Sequence changes in a nanobody designed against DndE

The target was the bacterial DNA sulfur modification protein DndE, used with this sequence: MRPPVEHVRVSTKGKEILIKIKRRTGLEHWNEVCRVALCHSLSNPTSPPKLERVSDSTIDIEWKTFAGQYQKEFAAMIMLRSKQHGININDREEIAQYFRSHLERGIVSLQTSKDVSSLFHYSQHFELKDNP

The starting nanobody (numbered sequentially, as was the target) was: EVQLVESGGGLVQPGGSLRLSCAASGRISDIGAMGWYRQAPGKGRELVAGISSDSSRTGYADSVKGRFTISRDNAKNTLYLQMNSLRPEDTAVYYCAFSLLPLPALLFGGMNYWGQGTLVTVSS

Predicted starting complex, target first:
């Protein structure tokens, strides 16, 4: 499955929020916080607000680094929500913009989340396997 | 709206077994991943086991690998956790949770529905 974006980018405002979250939690890597942010937004069944003109920050994460071992699953999550929300799945620019909207909504939602650090404990000690 | 009800908790001696069940009702056609979490007294909530919508993928916390087995019966909309070789440190309130998203959602806070919890006490 093709990734929704080749590179995960974050707005200047988004980066400011992520810096505060990293300090609060002690997390070292942008990809970890961005995965949580994306999933928080995707779990909301409503479509995120369309992004208005935003400045890109210096955060630029290759899709492989962002998704790690979950490349197929993250791509599938975006495609599922895209179809549900009427995104033209054959329009790569529309999918990429939709992905960015979810990520930015998720970053904002993490700003007020109390349980962020407990979520990261699970990811370090939990292994997914295919069943025979 | 989905409602989740856990059952099967109780008091068991070390080395014993319990089987937890989690029955779902309501609008359930959109459910993806399911999982079991636990919360010991004074600790945070911990992901114990997770399973994909078609059961083709599962995952376990290192502390329970080889002892616990997760399964689901989609025809009955029920999630199970078979817990064997129980230890005192397994004592906790166990919660089932369902997500509208694929399996990684369990790791990154993408759960939509939570049960009320069932107490498991492992004590001599």

All structures and effects on binding were computed, not measured.

The first mutant, Gly50Pro with Gly109Val, was predicted to bind much worse than the starting design. Both glycines had only grazed the target. In CDR2, Pro50 now packed on target Phe126, and in CDR3, Val109 met target Cys39 and His40. However, the nanobody framework lost contacts with target Tyr122, His125 and Glu127. The added bulk may have displaced the binder, though neither change was tested alone.

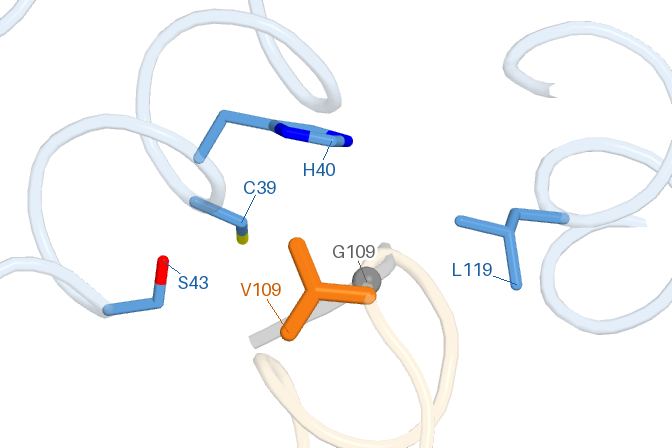
Gly109Val near target Cys39, His40, Ser43 and Leu119, with the old residue gray, the new one orange and the target blue. These views use one predicted model apiece and draw its polar contacts as dashes; the text counts only contacts that most of the models share.

Leu101Arg with Pro102Lys, both in CDR3, was predicted to be very harmful. Leu101 had rested on target Leu42 and Ser43, and Pro102 on target Met77. The mutant could not be placed reliably, so its contacts were unknown. Two positive charges were probably a poor match for this largely nonpolar helical surface.

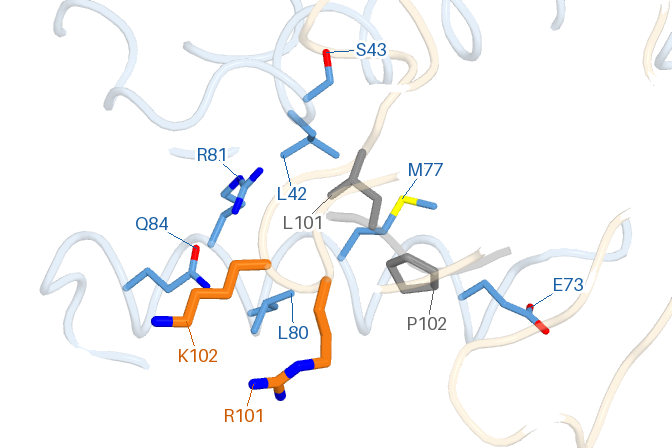
Leu101Arg and Pro102Lys, overlaid on the earlier pose, with target Leu42, Ser43, Met77 and Arg81.

Combining Leu100Phe and Pro104Glu in CDR3 was predicted to make binding much worse. Leu100 had merely brushed target Leu80 and Arg81, whereas Pro104 had sat against target Tyr70, Glu73 and Met77. No dependable binding mode emerged. Glu104 would have replaced a rigid ring with a negative charge beside Glu73, a plausible liability, although Phe100 may also have contributed.

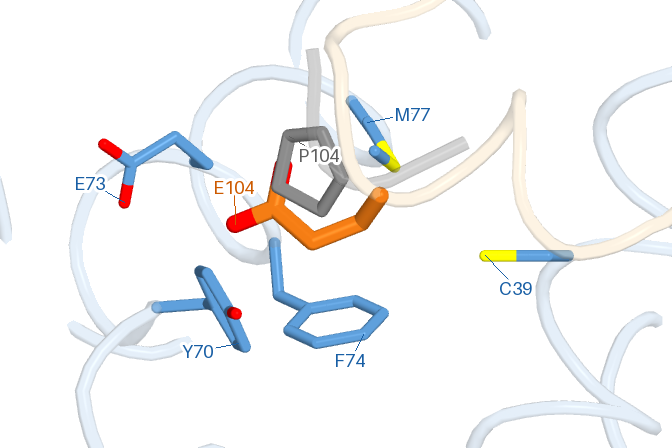
Pro104Glu, overlaid on the earlier pose, with target Tyr70, Glu73, Phe74 and Met77.

The single change Gly110Asp was predicted to be very harmful. This CDR3 glycine had lightly touched target Cys39 and Ser43, and the mutant's position on the target was uncertain. There may have been no room for a charged side chain, or the loop may have needed glycine's flexible backbone.

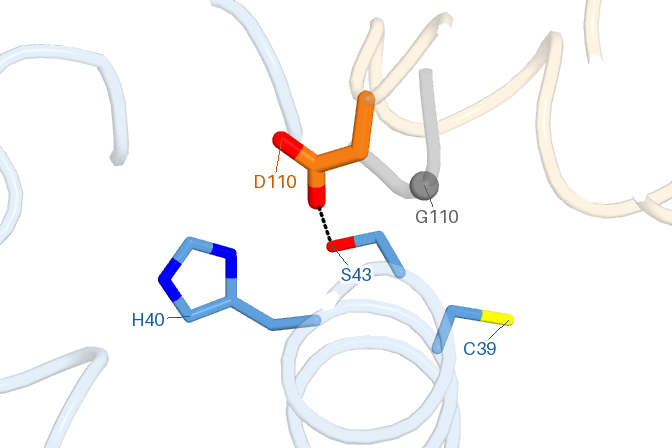
Gly110Asp with target Cys39, His40 and Ser43.

The mutant carrying Gly59Ala and Gly109Ile was predicted to bind much worse. Gly59, in CDR2, had skimmed the target strand from Phe126 to Leu128, and Gly109 had lain near target His40 and Leu119. The modelled complex was too uncertain to assign new contacts. As with Val109, crowding against the target helix was possible, but Ala59's share was unknown.

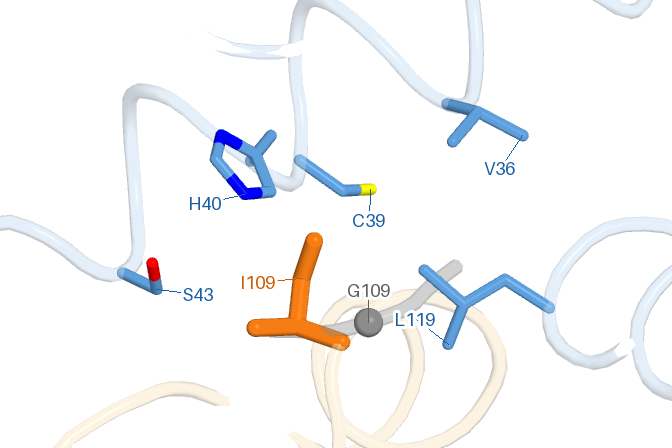
Gly109Ile with target Val36, Cys39, His40 and Leu119.

Pro102Arg together with Phe108Arg was predicted to be severely harmful. Pro102 had touched target Met77, while Phe108, also in CDR3, had nestled among target Arg35, Val36, Cys39, Tyr70 and Phe74. The mutant had no convincing placement. Arginine probably could not replace an aromatic ring in that mostly hydrophobic pocket, especially beside positive Arg35, though the two effects were not separated.

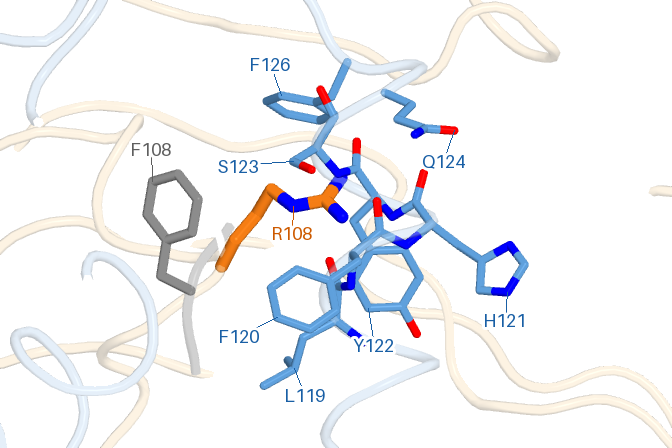
Phe108Arg, overlaid on the earlier pose, with target Leu119, Tyr122, Ser123 and Phe126.

Leu101Lys alone was predicted to bind much worse. Leucine's packing on target Leu42 and Ser43 gave way to an ill-defined complex. A positive charge here was therefore enough to upset the model without any change at 102, perhaps because it faced nonpolar residues and nearby target Arg81.

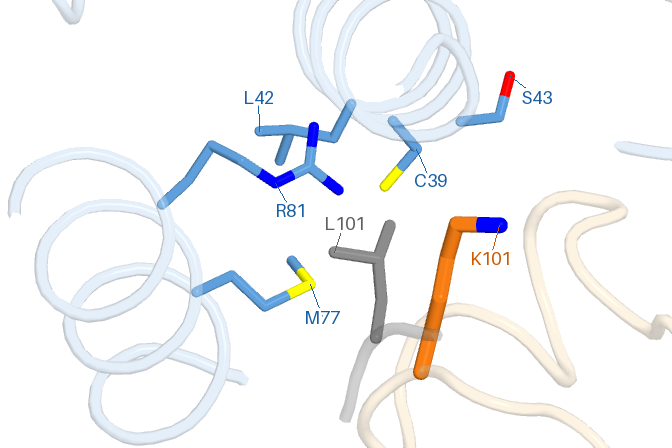
Leu101Lys with target Leu42, Ser43, Met77 and Arg81.

With Leu107Ile, the nanobody was predicted to bind better. Ile107, in CDR3, kept leucine's packing on target Tyr70 and Phe126 and also reached target Ser123. Its branched shape may have fitted this aromatic site more closely. Other contacts shifted both ways: binder Leu101 gained target Arg81 but left Ser43, binder Asn112 lost its hydrogen bond to the Ser43 backbone, and binder Asp62 came near the like charge of target Glu127. This mutant replaced the starting design as the running best.

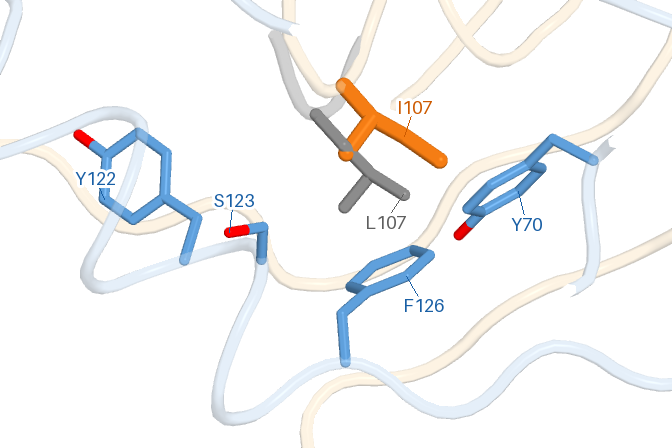
Leu107Ile with target Tyr70, Tyr122, Ser123 and Phe126.

Added to that design, Ser55Gln and Leu101Gln were predicted to be harmful. In CDR2, Gln55 preserved serine's backbone hydrogen bond to target Asn131. Leu101 had packed on target Leu42, Met77 and Arg81, of which Gln101 retained only Met77. Reduced nonpolar packing was the likelier cause, although Gln55 could not be excluded.

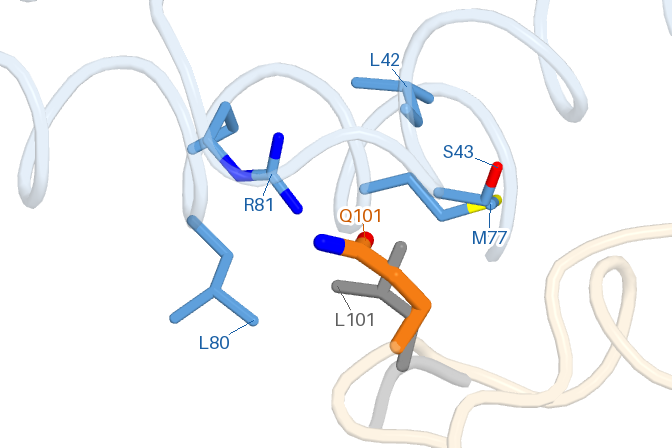
Leu101Gln with target Leu42, Met77, Leu80 and Arg81.

The Leu101Ile mutant was predicted to bind worse than the running best. Isoleucine kept target Leu42 and Met77 but exchanged Arg81 for Cys39 and Ser43. Binder Asn112 regained its hydrogen bond, while binder Arg57 and Phe108 lost packing on target Glu73 and Ser123, respectively. Hydrophobicity alone was evidently insufficient, suggesting that leucine's shape mattered too.

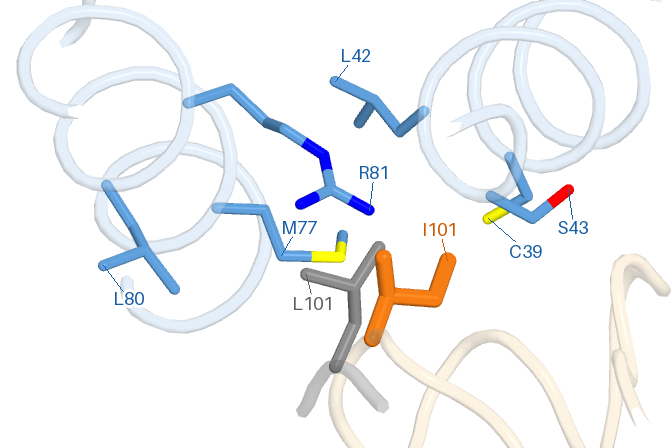
Leu101Ile with target Cys39, Leu42, Ser43, Met77 and Arg81.

For Leu101Asp, the prediction was worse binding. Aspartate formed a salt bridge with target Arg81 and still touched Met77, but gave up Leu42. Further away, binder Tyr60 and Asp62 lost their backbone hydrogen bonds to target Glu127 and His125. The new charge pair apparently did not repay these losses, and Leu101 was retained.

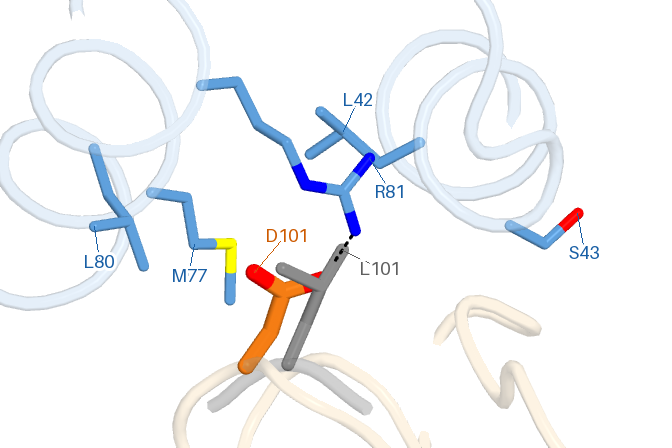
Leu101Asp with target Leu42, Met77, Leu80 and Arg81.

Ser52Asn with Ser53Leu, both in CDR2, was predicted to be helpful. Neither serine had made a lasting target contact. Asn52 hydrogen-bonded to target Glu73, its longer amide side chain being a suitable donor for a carboxylate, while Leu53 made no consistent contact. Binder Ile31 also gained packing on target Leu80, and binder Arg57 on target Lys129 and Asp130. The new hydrogen bond offered an explanation, but neither change was isolated. Both joined Ile107 in the running best.

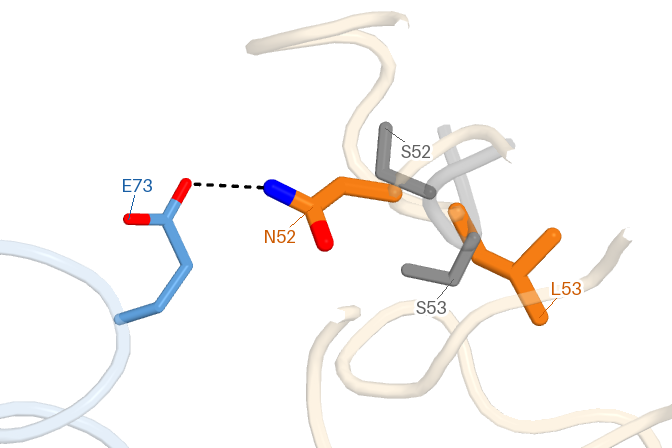
Ser52Asn and Ser53Leu with target Glu73.

On this updated background, Gly109Leu was predicted to bind much worse. Where glycine had just skirted target His40 and Leu119, leucine pressed on target Cys39, His40 and Ser43. Extra contact thus brought no benefit. Together with the valine and isoleucine mutants, this single change suggested that the site lacked room for bulk or required a glycine backbone.

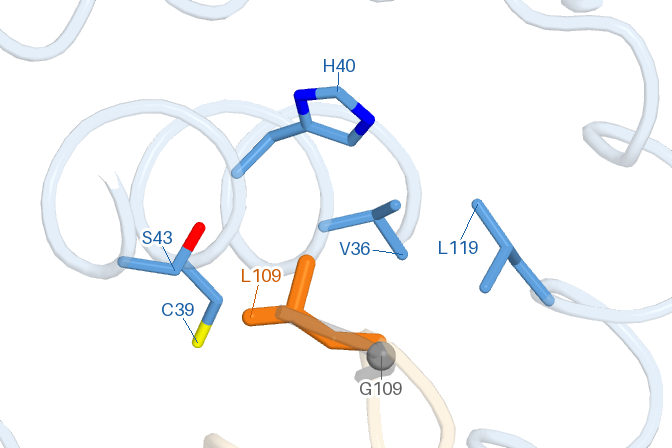
Gly109Leu with target Cys39, His40, Ser43 and Leu119.

The pair Arg57Trp and Pro102Leu was predicted to be very harmful. Arg57, in CDR2, had formed salt bridges with target Glu73 and Asp130, hydrogen-bonded to the target Gln69 backbone and packed along Leu128 to Asp130. Tryptophan kept only the Leu128 contact. Leu102 retained proline's contact with target Met77 but not with Glu73, and binder Asn52 lost its bond to Glu73. Dismantling this polar network probably mattered, though losing proline's rigidity may have added to the cost.

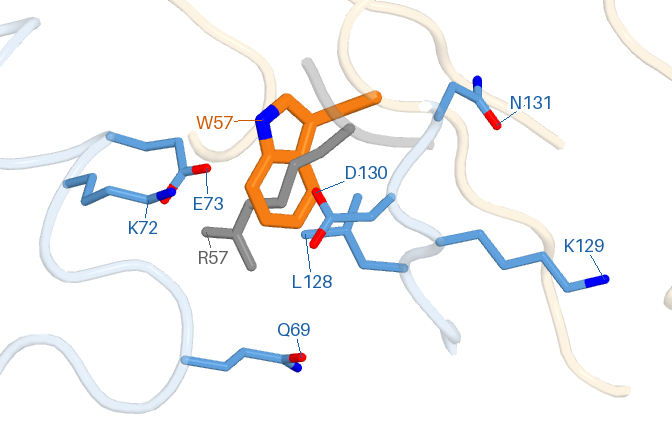
Arg57Trp with target Gln69, Glu73, Leu128 and Asp130.

Ser56Gly with Met111Glu was predicted to be harmless, leaving binding about the same. In CDR2, Gly56 lost serine's backbone hydrogen bond with target Asn131. In CDR3, Met111 had lightly touched target Ser43 and Pro45, whereas Glu111 packed on Ser43 and made a backbone hydrogen bond to it. Binder Thr58 also lost its bond to Asn131, and Arg57 some packing. Gains and losses may have cancelled, and the running best was unchanged.

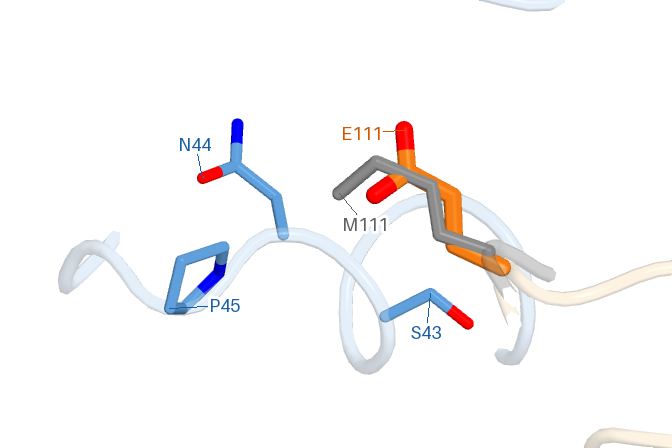
Met111Glu with target Ser43, Asn44 and Pro45.

The best design overall carried Ser52Asn, Ser53Leu and Leu107Ile. It had a confidently modelled interface and was predicted to bind much better than the starting nanobody. Its sequence was: EVQLVESGGGLVQPGGSLRLSCAASGRISDIGAMGWYRQAPGKGRELVAGINLDSSRTGYADSVKGRFTISRDNAKNTLYLQMNSLRPEDTAVYYCAFSLLPLPALIFGGMNYWGQGTLVTVSS

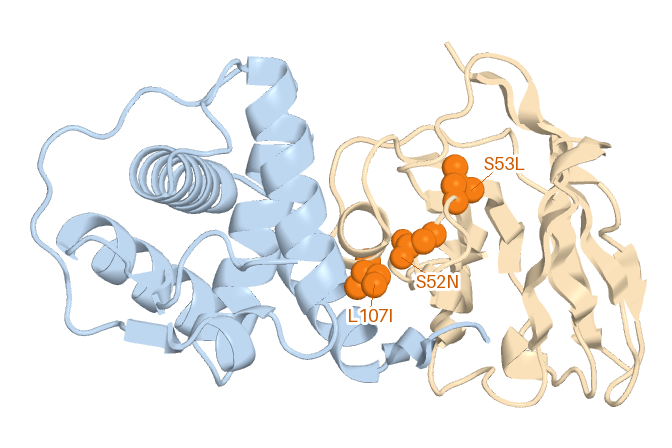
The final complex, with the target pale blue, the nanobody pale orange and the changed side chains as orange spheres.

The predictions favored a nonpolar CDR3 against the target's helical face. Binder Phe108 occupied the pocket around target Val36, Cys39, Tyr70 and Phe74, and binder Pro102 and Pro104 lay against target Glu73 and Met77, although these three were only replaced in double mutants. Side-chain shape mattered: isoleucine was preferred at 107, against target Tyr70, Ser123 and Phe126, but leucine at 101, against target Leu42, Met77, Leu80 and Arg81.

Beside this patch, the models favored polar partners, with positive binder Arg57 bridging target Glu73 and Asp130, and Asn52 donating a hydrogen bond to Glu73. The binder backbone at Ser56, Thr58, Tyr60 and Asp62 paired with the target from His125 to Asn131, supported by a salt bridge from binder Lys65 to target Glu127.

The predictions argued against side-chain bulk at binder 109, aspartate at 110 and charges in the nonpolar stretch of CDR3, even one that formed a salt bridge. They favored keeping both glycines and preserving the strand pairing over simply adding contacts.